A binder at this site has to satisfy several kinds of chemistry at once. The target, an Xre family antitoxin from a Eubacteriales toxin-antitoxin system, presents helices and loops in which nonpolar leucines and alanines lie among charged side chains and backbone groups able to form hydrogen bonds. The binder is a nanobody of 125 residues.

Target sequence: MTDTKELRRRIEAAGLKYKHIAQQLGISAYTLQLKIDNDNEFKVSEVDTLSTLLGLSLREKDAIFFAK

Starting nanobody: EVQLVESGGGVVQPGGSLRLSCAASGFTVGDYIMYWYRQAAGIERELIAAIFAGNLLFYVDSVKGRFTISRDNSENTMYLQMNSLRAEDTGLYYCARNPYPIGGDSPDGKNYLSWGQGTLVTVSS

Modelled complex:
């Protein structure tokens, strides 16, 4: 389960546009919104790519993408 | 204190080349995600290139194939090589640093990009 608020906060702090993130993930901006909002799940490869784009530590990756 | 100083801007003819530099102090360039942005008159600043974690390079479509982002950790400097310049490339070019080090917490608690002052690029016929 994704921590929607924290993920959006980190994306905005990084100065990235959602369209550029979606392009790097190989998905549409609409699909990205569904995944951020927990209406669809991120693939492992997408979590890894997002972690690279945001520079996340392993702890942050766990806290954001595997929230309880 | 974090400082970013851009240089290398100037006036160039269409089809020409320039190399921009971003000299960093107060941090190690290789420890952070780094960006180039540009701002044309009357338009908001836009991201054009980045070096993400793991040296993943990013370019927007309008500069891909013409611009090359790189860095030299021994000089603590990031570069933007700009080739095949066009009139629409005219603008103020900024380097920027992510507030978070790769894999770590923000050392000064900031949650926003750090910016240089900009260097002006003018492409005129």
């Amino acid at each position: 389960m994704t921590d929607t608020k924290e993920l959006r906060r980190r994306i905005e702090a990084a100065g990235l546009k959602y369209k550029h993130i979606a392009q790097q993930l190989g998905i549409s901006a609409y699909t990205l919104q569904l995944k951020i909002d927990n209406d669809n799940e991120f693939k492992v490869s997408e979590v890894d790519t997002l972690s690279t784009l945001l520079g996340l530590s392993l702890r942050e990756k766990d806290a954001i993408f595997f929230a309880k | 204190e974090v400082q970013l100083v851009e240089s290398g801007g100037g006036v160039v003819q269409p089809g020409g080349s320039l190399r921009l530099s971003c000299a960093a102090s107060g941090f190690t360039v290789g420890d952070y995600i780094m960006y180039w942005y540009r701002q044309a008159a009357g338009i908001e600043r836009e991201l054009i290139a980045a070096i993400f974690a793991g040296n993943l390079l990013f370019y927007v479509d309008s500069v891909k194939g013409r611009f090359t982002i790189s860095r030299d950790n021994s000089e603590n400097t990031m570069y933007l090589q700009m080739n095949s310049l066009r009139a629409e490339d005219t603008g103020l070019y900024y380097c920027a640093r992510n507030p978070y080090p790769i894999g770590g917490d923000s050392p000064d608690g900031k949650n926003y990009l750090s910016w240089g002052q900009g260097t002006l690029v003018t492409v005129s016929s």

Every structure here is predicted, and every verdict on binding is computed from those structures rather than measured. Residues are numbered sequentially along each chain, not by an antibody convention. Each mutant is made from, and compared with, the reference, meaning the best design up to that point.

What is the verdict on Y100V: tighter, looser or the same binding? Much looser, by prediction. In the starting design, Tyr100 of the binder's CDR3 loop rests against target Arg10. With valine there, the complex cannot be modelled with confidence. An aromatic ring offers a broad face to an arginine side chain, and short, branched valine probably cannot replace it.

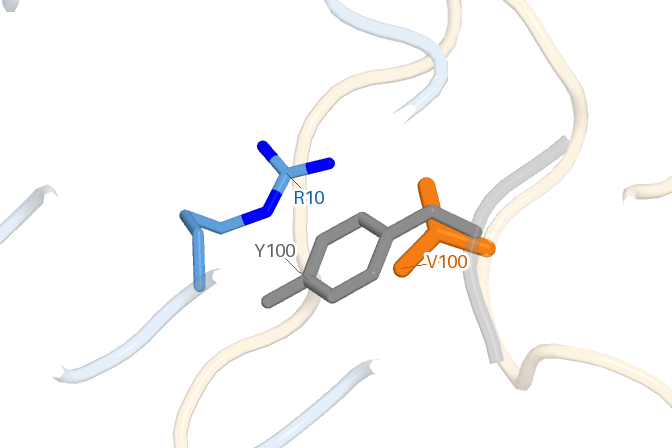
Y100V beside target Arg10, with the old side chain in gray, the new one in orange and the target in blue. These views use one predicted model apiece and draw its polar contacts as dashes; the text goes by what most predictions agree on, which may be fewer bonds.

How, does N111D change binding? It is predicted to boost it. Asn111 in CDR3 only grazes target Ala13, whereas aspartate forms a salt bridge with target Arg9. The two side chains are nearly the same size, so the new negative charge is the likely source of the gain. N111D is carried forward in the new reference.

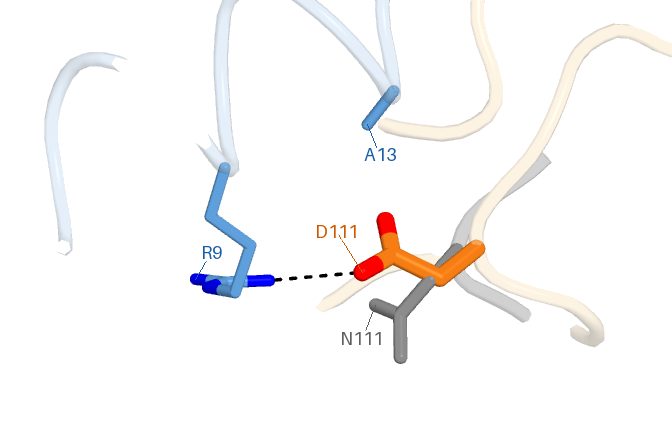
N111D with target Arg9 and Ala13.

Does A53K weaken or strengthen the association with the target? It greatly weakens the modelled association. Ala53 in CDR2 sits against target Thr52, and their backbones share a hydrogen bond. The lysine mutant has no reliable placement on the target. Where main chains approach this closely, there may be little room for a long, charged side chain.

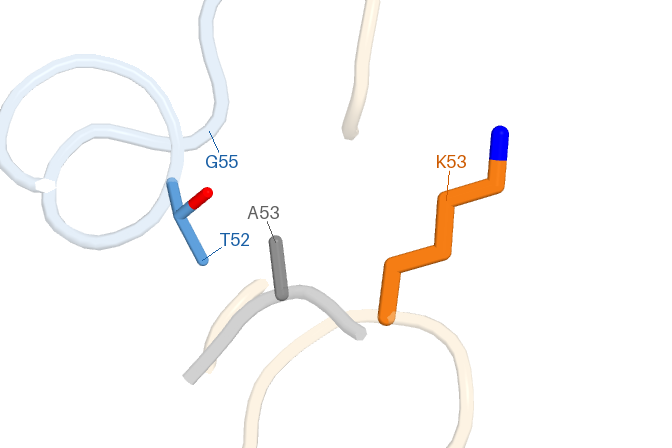
A53K with target Thr52 and Gly55.

Is F58H a gain, a loss or neutral for binding? A predicted loss. Phe58 in CDR2 lies against target His20 and Gln24. Histidine makes a hydrogen bond to Gln24 but gives up that packing. The larger, nonpolar ring seems to be worth more here than a polar contact that must compete with water.

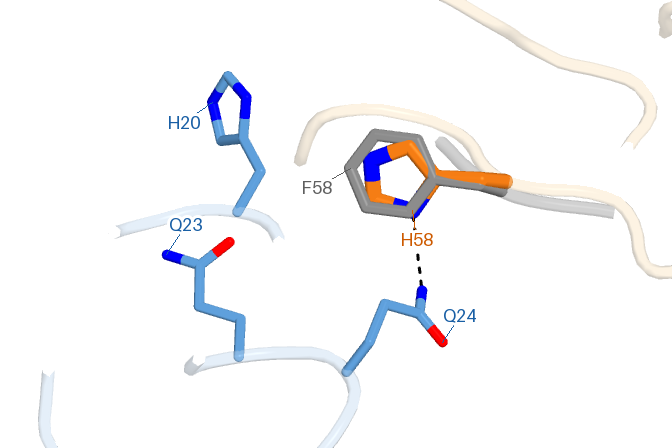
F58H with target His20, Gln23 and Gln24.

Would one expect the I33W mutant to bind less well than the reference? Yes, far weaker binding is expected. Ile33 in CDR1 makes a hydrophobic contact with target Leu54, and no convincing complex emerges with tryptophan. Since tryptophan is also largely nonpolar, its bulk and shape are the likely trouble.

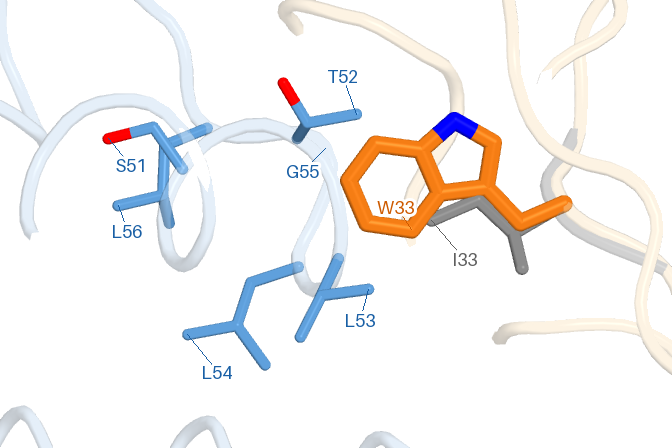
I33W laid onto the reference's pose, with the target stretch from Ser51 to Leu56.

Is binding tighter, looser or the same with Y35F? Looser, as computed. Tyr35 in CDR1 forms a hydrogen bond to the backbone of target Ala14. Phenylalanine keeps the ring, which settles against target Leu16, but lacks the hydroxyl. As that group is the only difference between them, the result suggests that the hydrogen bond contributes something packing does not repay.

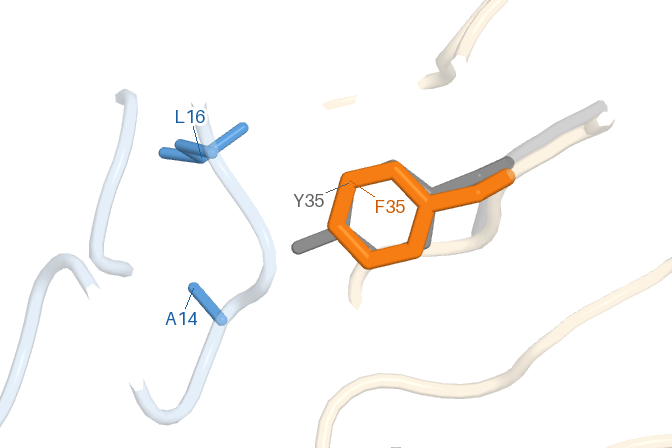
Y35F with target Ala14 and Leu16.

What, briefly, does P99Y do to binding? It severely erodes predicted binding. Pro99 in CDR3 nestles against target Ala13, while the tyrosine mutant finds no dependable binding arrangement. Proline is compact and restricts the backbone, so the mutation could crowd the interface, change the shape of the loop, or both.

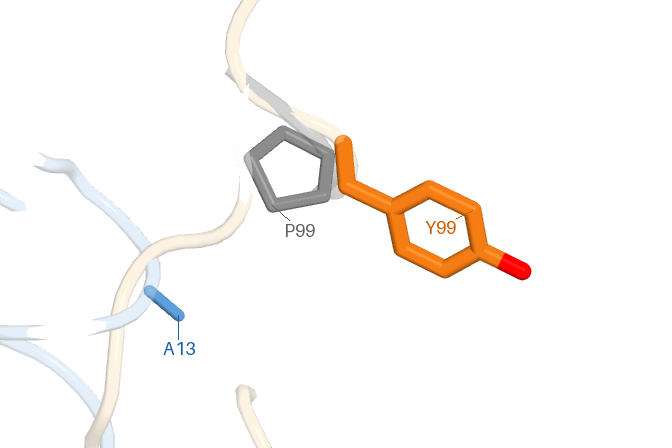
P99Y laid onto the reference's pose, with target Ala13.

Does Y100R strengthen the association or weaken it? It weakens it in the model. In the current reference, Tyr100 of CDR3 hydrogen-bonds to target Arg9 as well as leaning on Arg10. Arginine still lies along Arg10 and gains a salt bridge with target Glu60, but it loses the hydrogen bond and brings positive charge close to both target arginines. Those costs appear to outweigh the new ion pair.

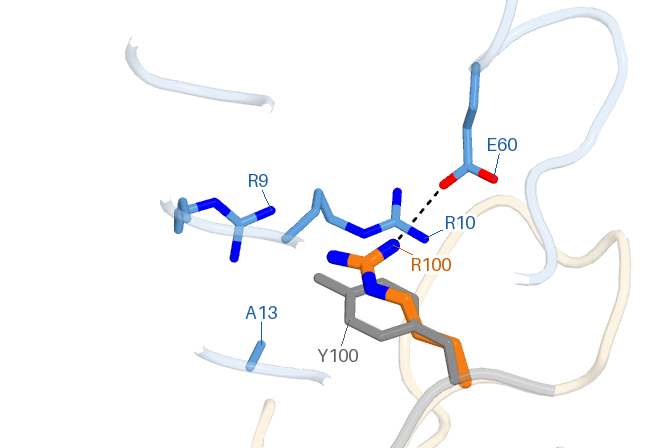
Y100R with target Arg9, Arg10, Ala13 and Glu60.

Should Y35V be labelled a gain, a loss or neutral? A large loss of computed binding. Valine cannot reproduce the hydrogen bond from CDR1 Tyr35 to the backbone of target Ala14, and the mutant's position on the target is uncertain. Phenylalanine does less harm, which suggests that the ring matters in addition to the hydroxyl.

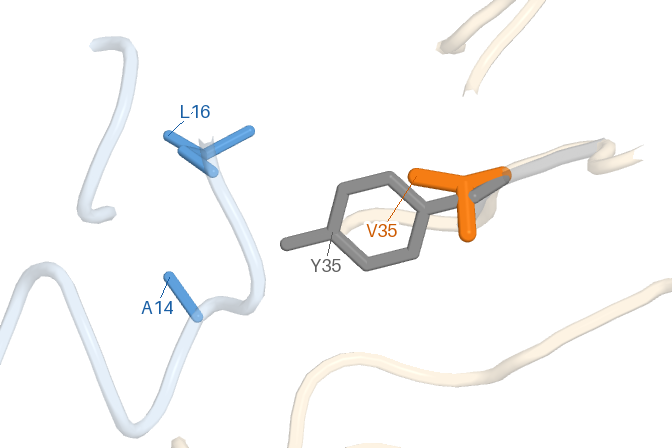
Y35V laid onto the reference's pose, with target Ala14 and Leu16.

Should one anticipate poorer binding from Y100G than from the reference? Yes, much poorer binding is predicted. Glycine removes the entire CDR3 side chain that engages target Arg9 and Arg10, and no trustworthy complex results. Added flexibility in the loop may compound the loss of those contacts.

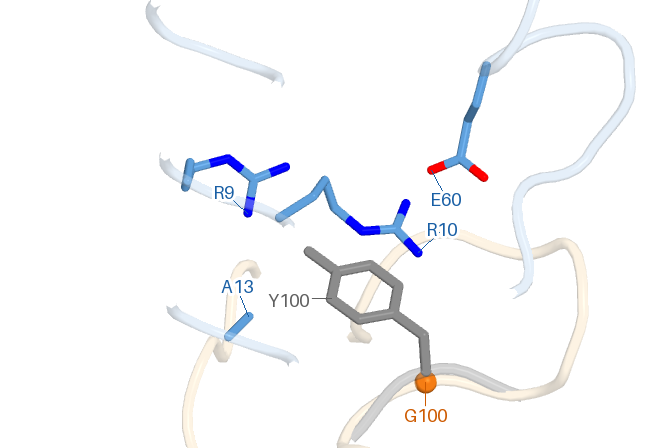
Y100G laid onto the reference's pose, with target Arg9, Arg10, Ala13 and Glu60.

How does D111V come out: tighter, looser or the same? Far looser in the prediction. The salt bridge from CDR3 Asp111 to target Arg9 disappears, and valine merely brushes Arg9 and Ala13. Elsewhere, binder Ala53 loses its backbone hydrogen bond with target Thr52, and binder Pro99 its packing against Ala13. A change in one loop thus seems to disturb how the whole nanobody sits.

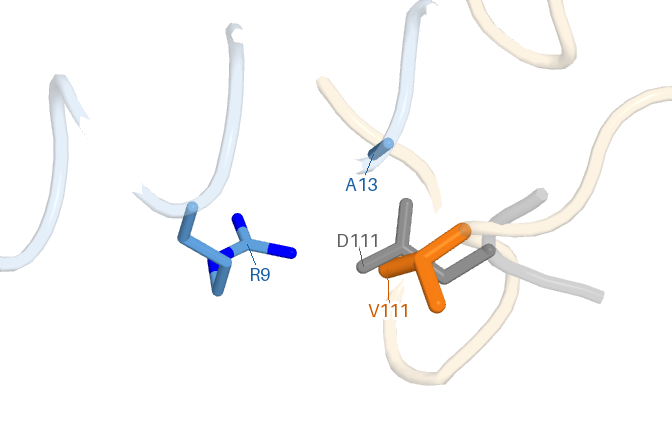
D111V with target Arg9 and Ala13.

In short, how does N98E affect binding? It is computed to erode it sharply. Asn98 in CDR3 makes only glancing contact with target Ala14, yet the glutamate mutant cannot be placed with confidence. So faint a contact does not explain the result. Asparagine may help shape the loop, or a longer, charged side chain may be hard to accommodate.

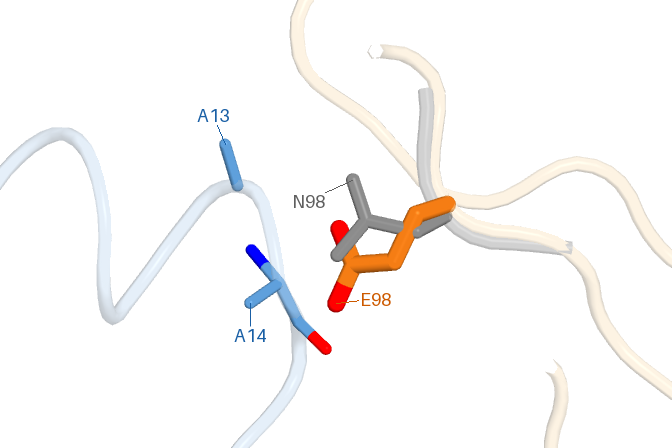
N98E laid onto the reference's pose, with target Ala13 and Ala14.

Is the association weakened or strengthened by A53R? It is predicted to be greatly weakened. The close fit of CDR2 Ala53 against target Thr52, backbone hydrogen bond included, gives way to a poorly defined complex. Arginine behaves as lysine does, supporting the idea that long, positive side chains do not suit this position, although these mutants cannot separate size from charge.

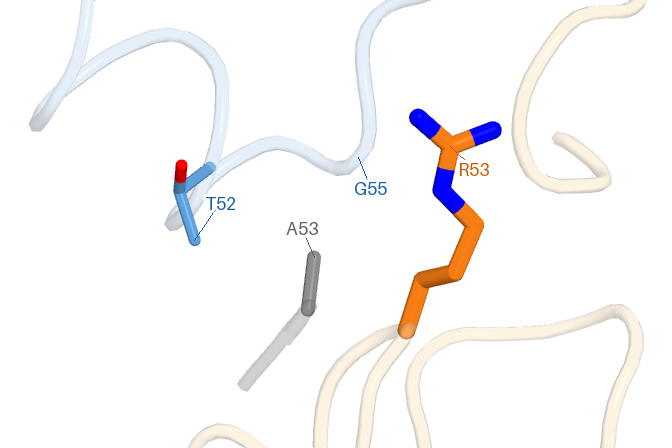
A53R with target Thr52 and Gly55.

Does D105N count as a gain, a loss or neutral? Neutral, with predicted binding about the same. Asp105 in CDR3 hydrogen-bonds to target Ser57 and forms a salt bridge with target Arg59, but it also presses against the like-charged target Glu60. Asparagine keeps the hydrogen bond and the packing while shedding both the attraction and the repulsion, which plausibly cancel. The reference retains aspartate.

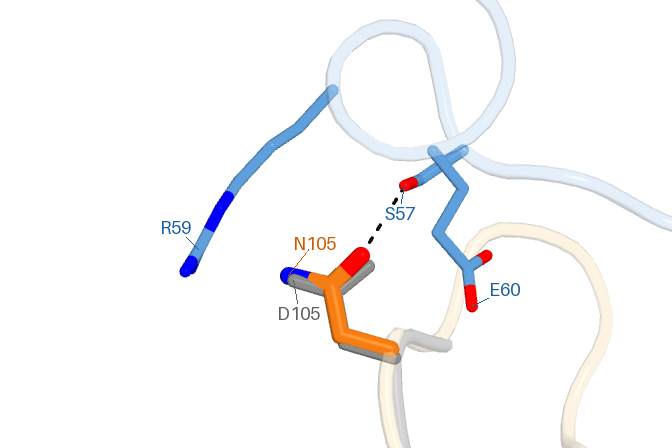
D105N with target Ser57, Arg59 and Glu60.

Is Y100Q likely to bind less well than the reference? Yes, it is expected to bind far less well. Tyrosine at this CDR3 position hydrogen-bonds to target Arg9 and lies against Arg10, whereas glutamine yields no credible docked structure. Glutamine can also form hydrogen bonds, so that ability alone seems insufficient without the ring's reach and flat surface.

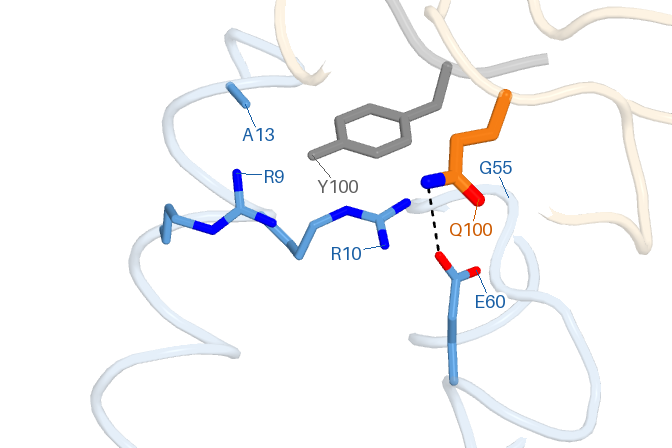
Y100Q with target Arg9, Arg10, Ala13, Gly55 and Glu60.

What verdict does F52Y receive: tighter, looser or the same? Tighter, according to the model. Phe52 in CDR2 contacts target Leu16 and Leu53. Tyrosine preserves this hydrophobic packing and adds a hydrogen bond to target His20. The gain probably comes from adding a polar contact without surrendering a nonpolar one, in contrast to F58H. F52Y joins N111D in the new reference.

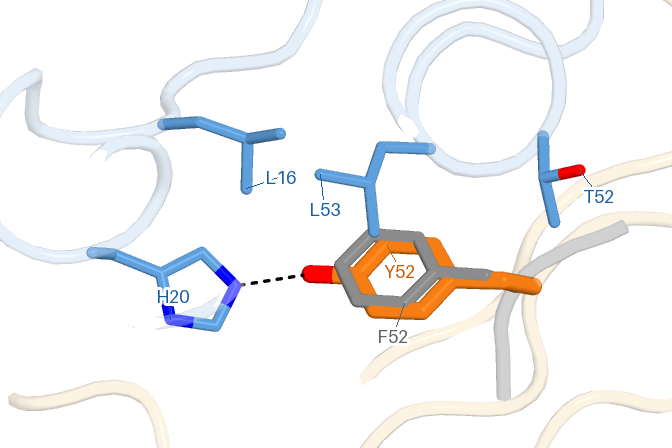
F52Y with target Leu16, His20, Thr52 and Leu53.

Put briefly, how does D111W alter binding? It erodes modelled binding. In the reference that now carries Tyr52, Asp111 of CDR3 only skims target Arg9 and Ala13, and the earlier salt bridge is not seen. Tryptophan packs against Arg9 and still fares worse, so the contacts do not account for the outcome. A longer-range attraction between aspartate and Arg9 may be what is lost.

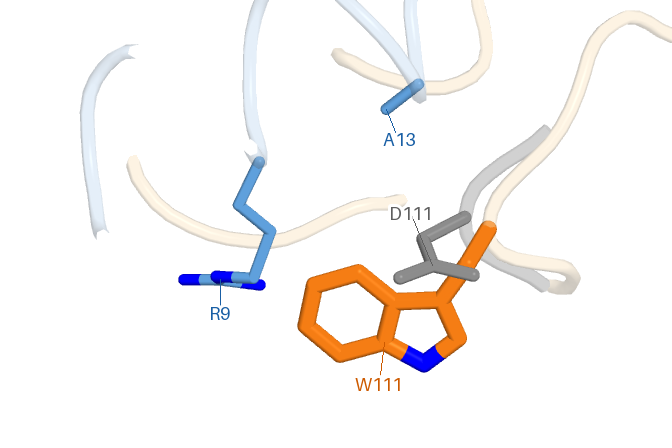
D111W with target Arg9 and Ala13.

Does I33D weaken or strengthen the nanobody's hold on the target? It weakens the predicted hold drastically. Ile33 in CDR1 meets the nonpolar side chain of target Leu54, and with aspartate no well-defined complex is obtained. Burying a carboxylate against leucine would strip away its water without supplying a polar partner, a likely reason for the loss.

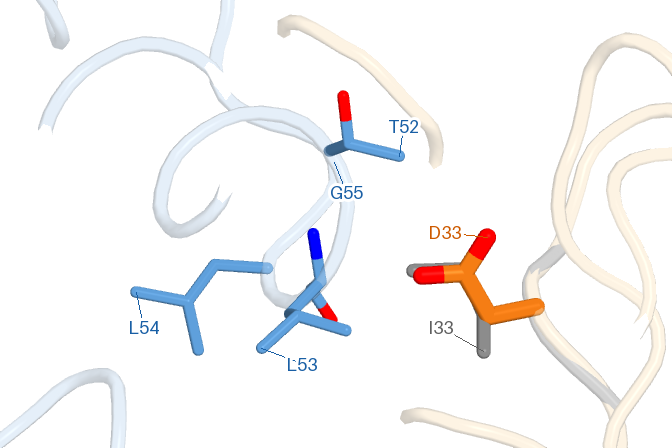
I33D laid onto the reference's pose, with target Thr52, Leu53, Leu54 and Gly55.

The best design overall is F52Y+N111D, which is predicted to bind far better than the starting nanobody and has a confidently modelled interface.

Its sequence: EVQLVESGGGVVQPGGSLRLSCAASGFTVGDYIMYWYRQAAGIERELIAAIYAGNLLFYVDSVKGRFTISRDNSENTMYLQMNSLRAEDTGLYYCARNPYPIGGDSPDGKDYLSWGQGTLVTVSS

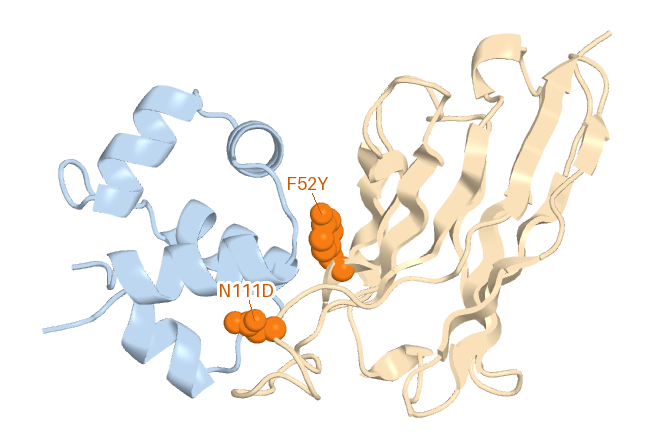
The whole final complex, with the target in pale blue, the binder in pale orange and the side chains of F52Y+N111D as orange spheres.

The predictions favor a binder that covers this target's nonpolar patches with well-fitted side chains and adds hydrogen bonds without sacrificing that cover. Tyrosine does especially well. Binder Tyr35 reaches the backbone of target Ala14, binder Tyr52 combines packing against target Leu16 and Leu53 with a hydrogen bond to His20, and binder Tyr100 engages target Arg9 and Arg10. The models also prefer a medium-sized aliphatic residue, Ile33, against target Leu54, and a nonpolar ring, Phe58, against target His20 and Gln24. Binder Ala53 and Pro99 appear best kept compact, and Asn98 is preferred to glutamate.

Charge is favored according to its surroundings. Aspartate is the best residue tried at binder position 111, near target Arg9, although its salt bridge is absent from the final model. At binder position 105, beside target Arg59 and Glu60, aspartate and asparagine serve about equally. The framework also meets the target, with binder Tyr37 hydrogen-bonded to the backbone of target Gly15 and binder Glu44 paired with target Lys17, but no mutant tests these contacts.

The predictions disfavor long, positive side chains at binder position 53, great bulk or negative charge at 33, a large ring at 99, nonpolar replacements at 111, and every substitute tried for the tyrosines at 35 and 100. A new hydrogen bond or salt bridge is not favored when it costs good packing or sets a positive charge beside the target's arginines.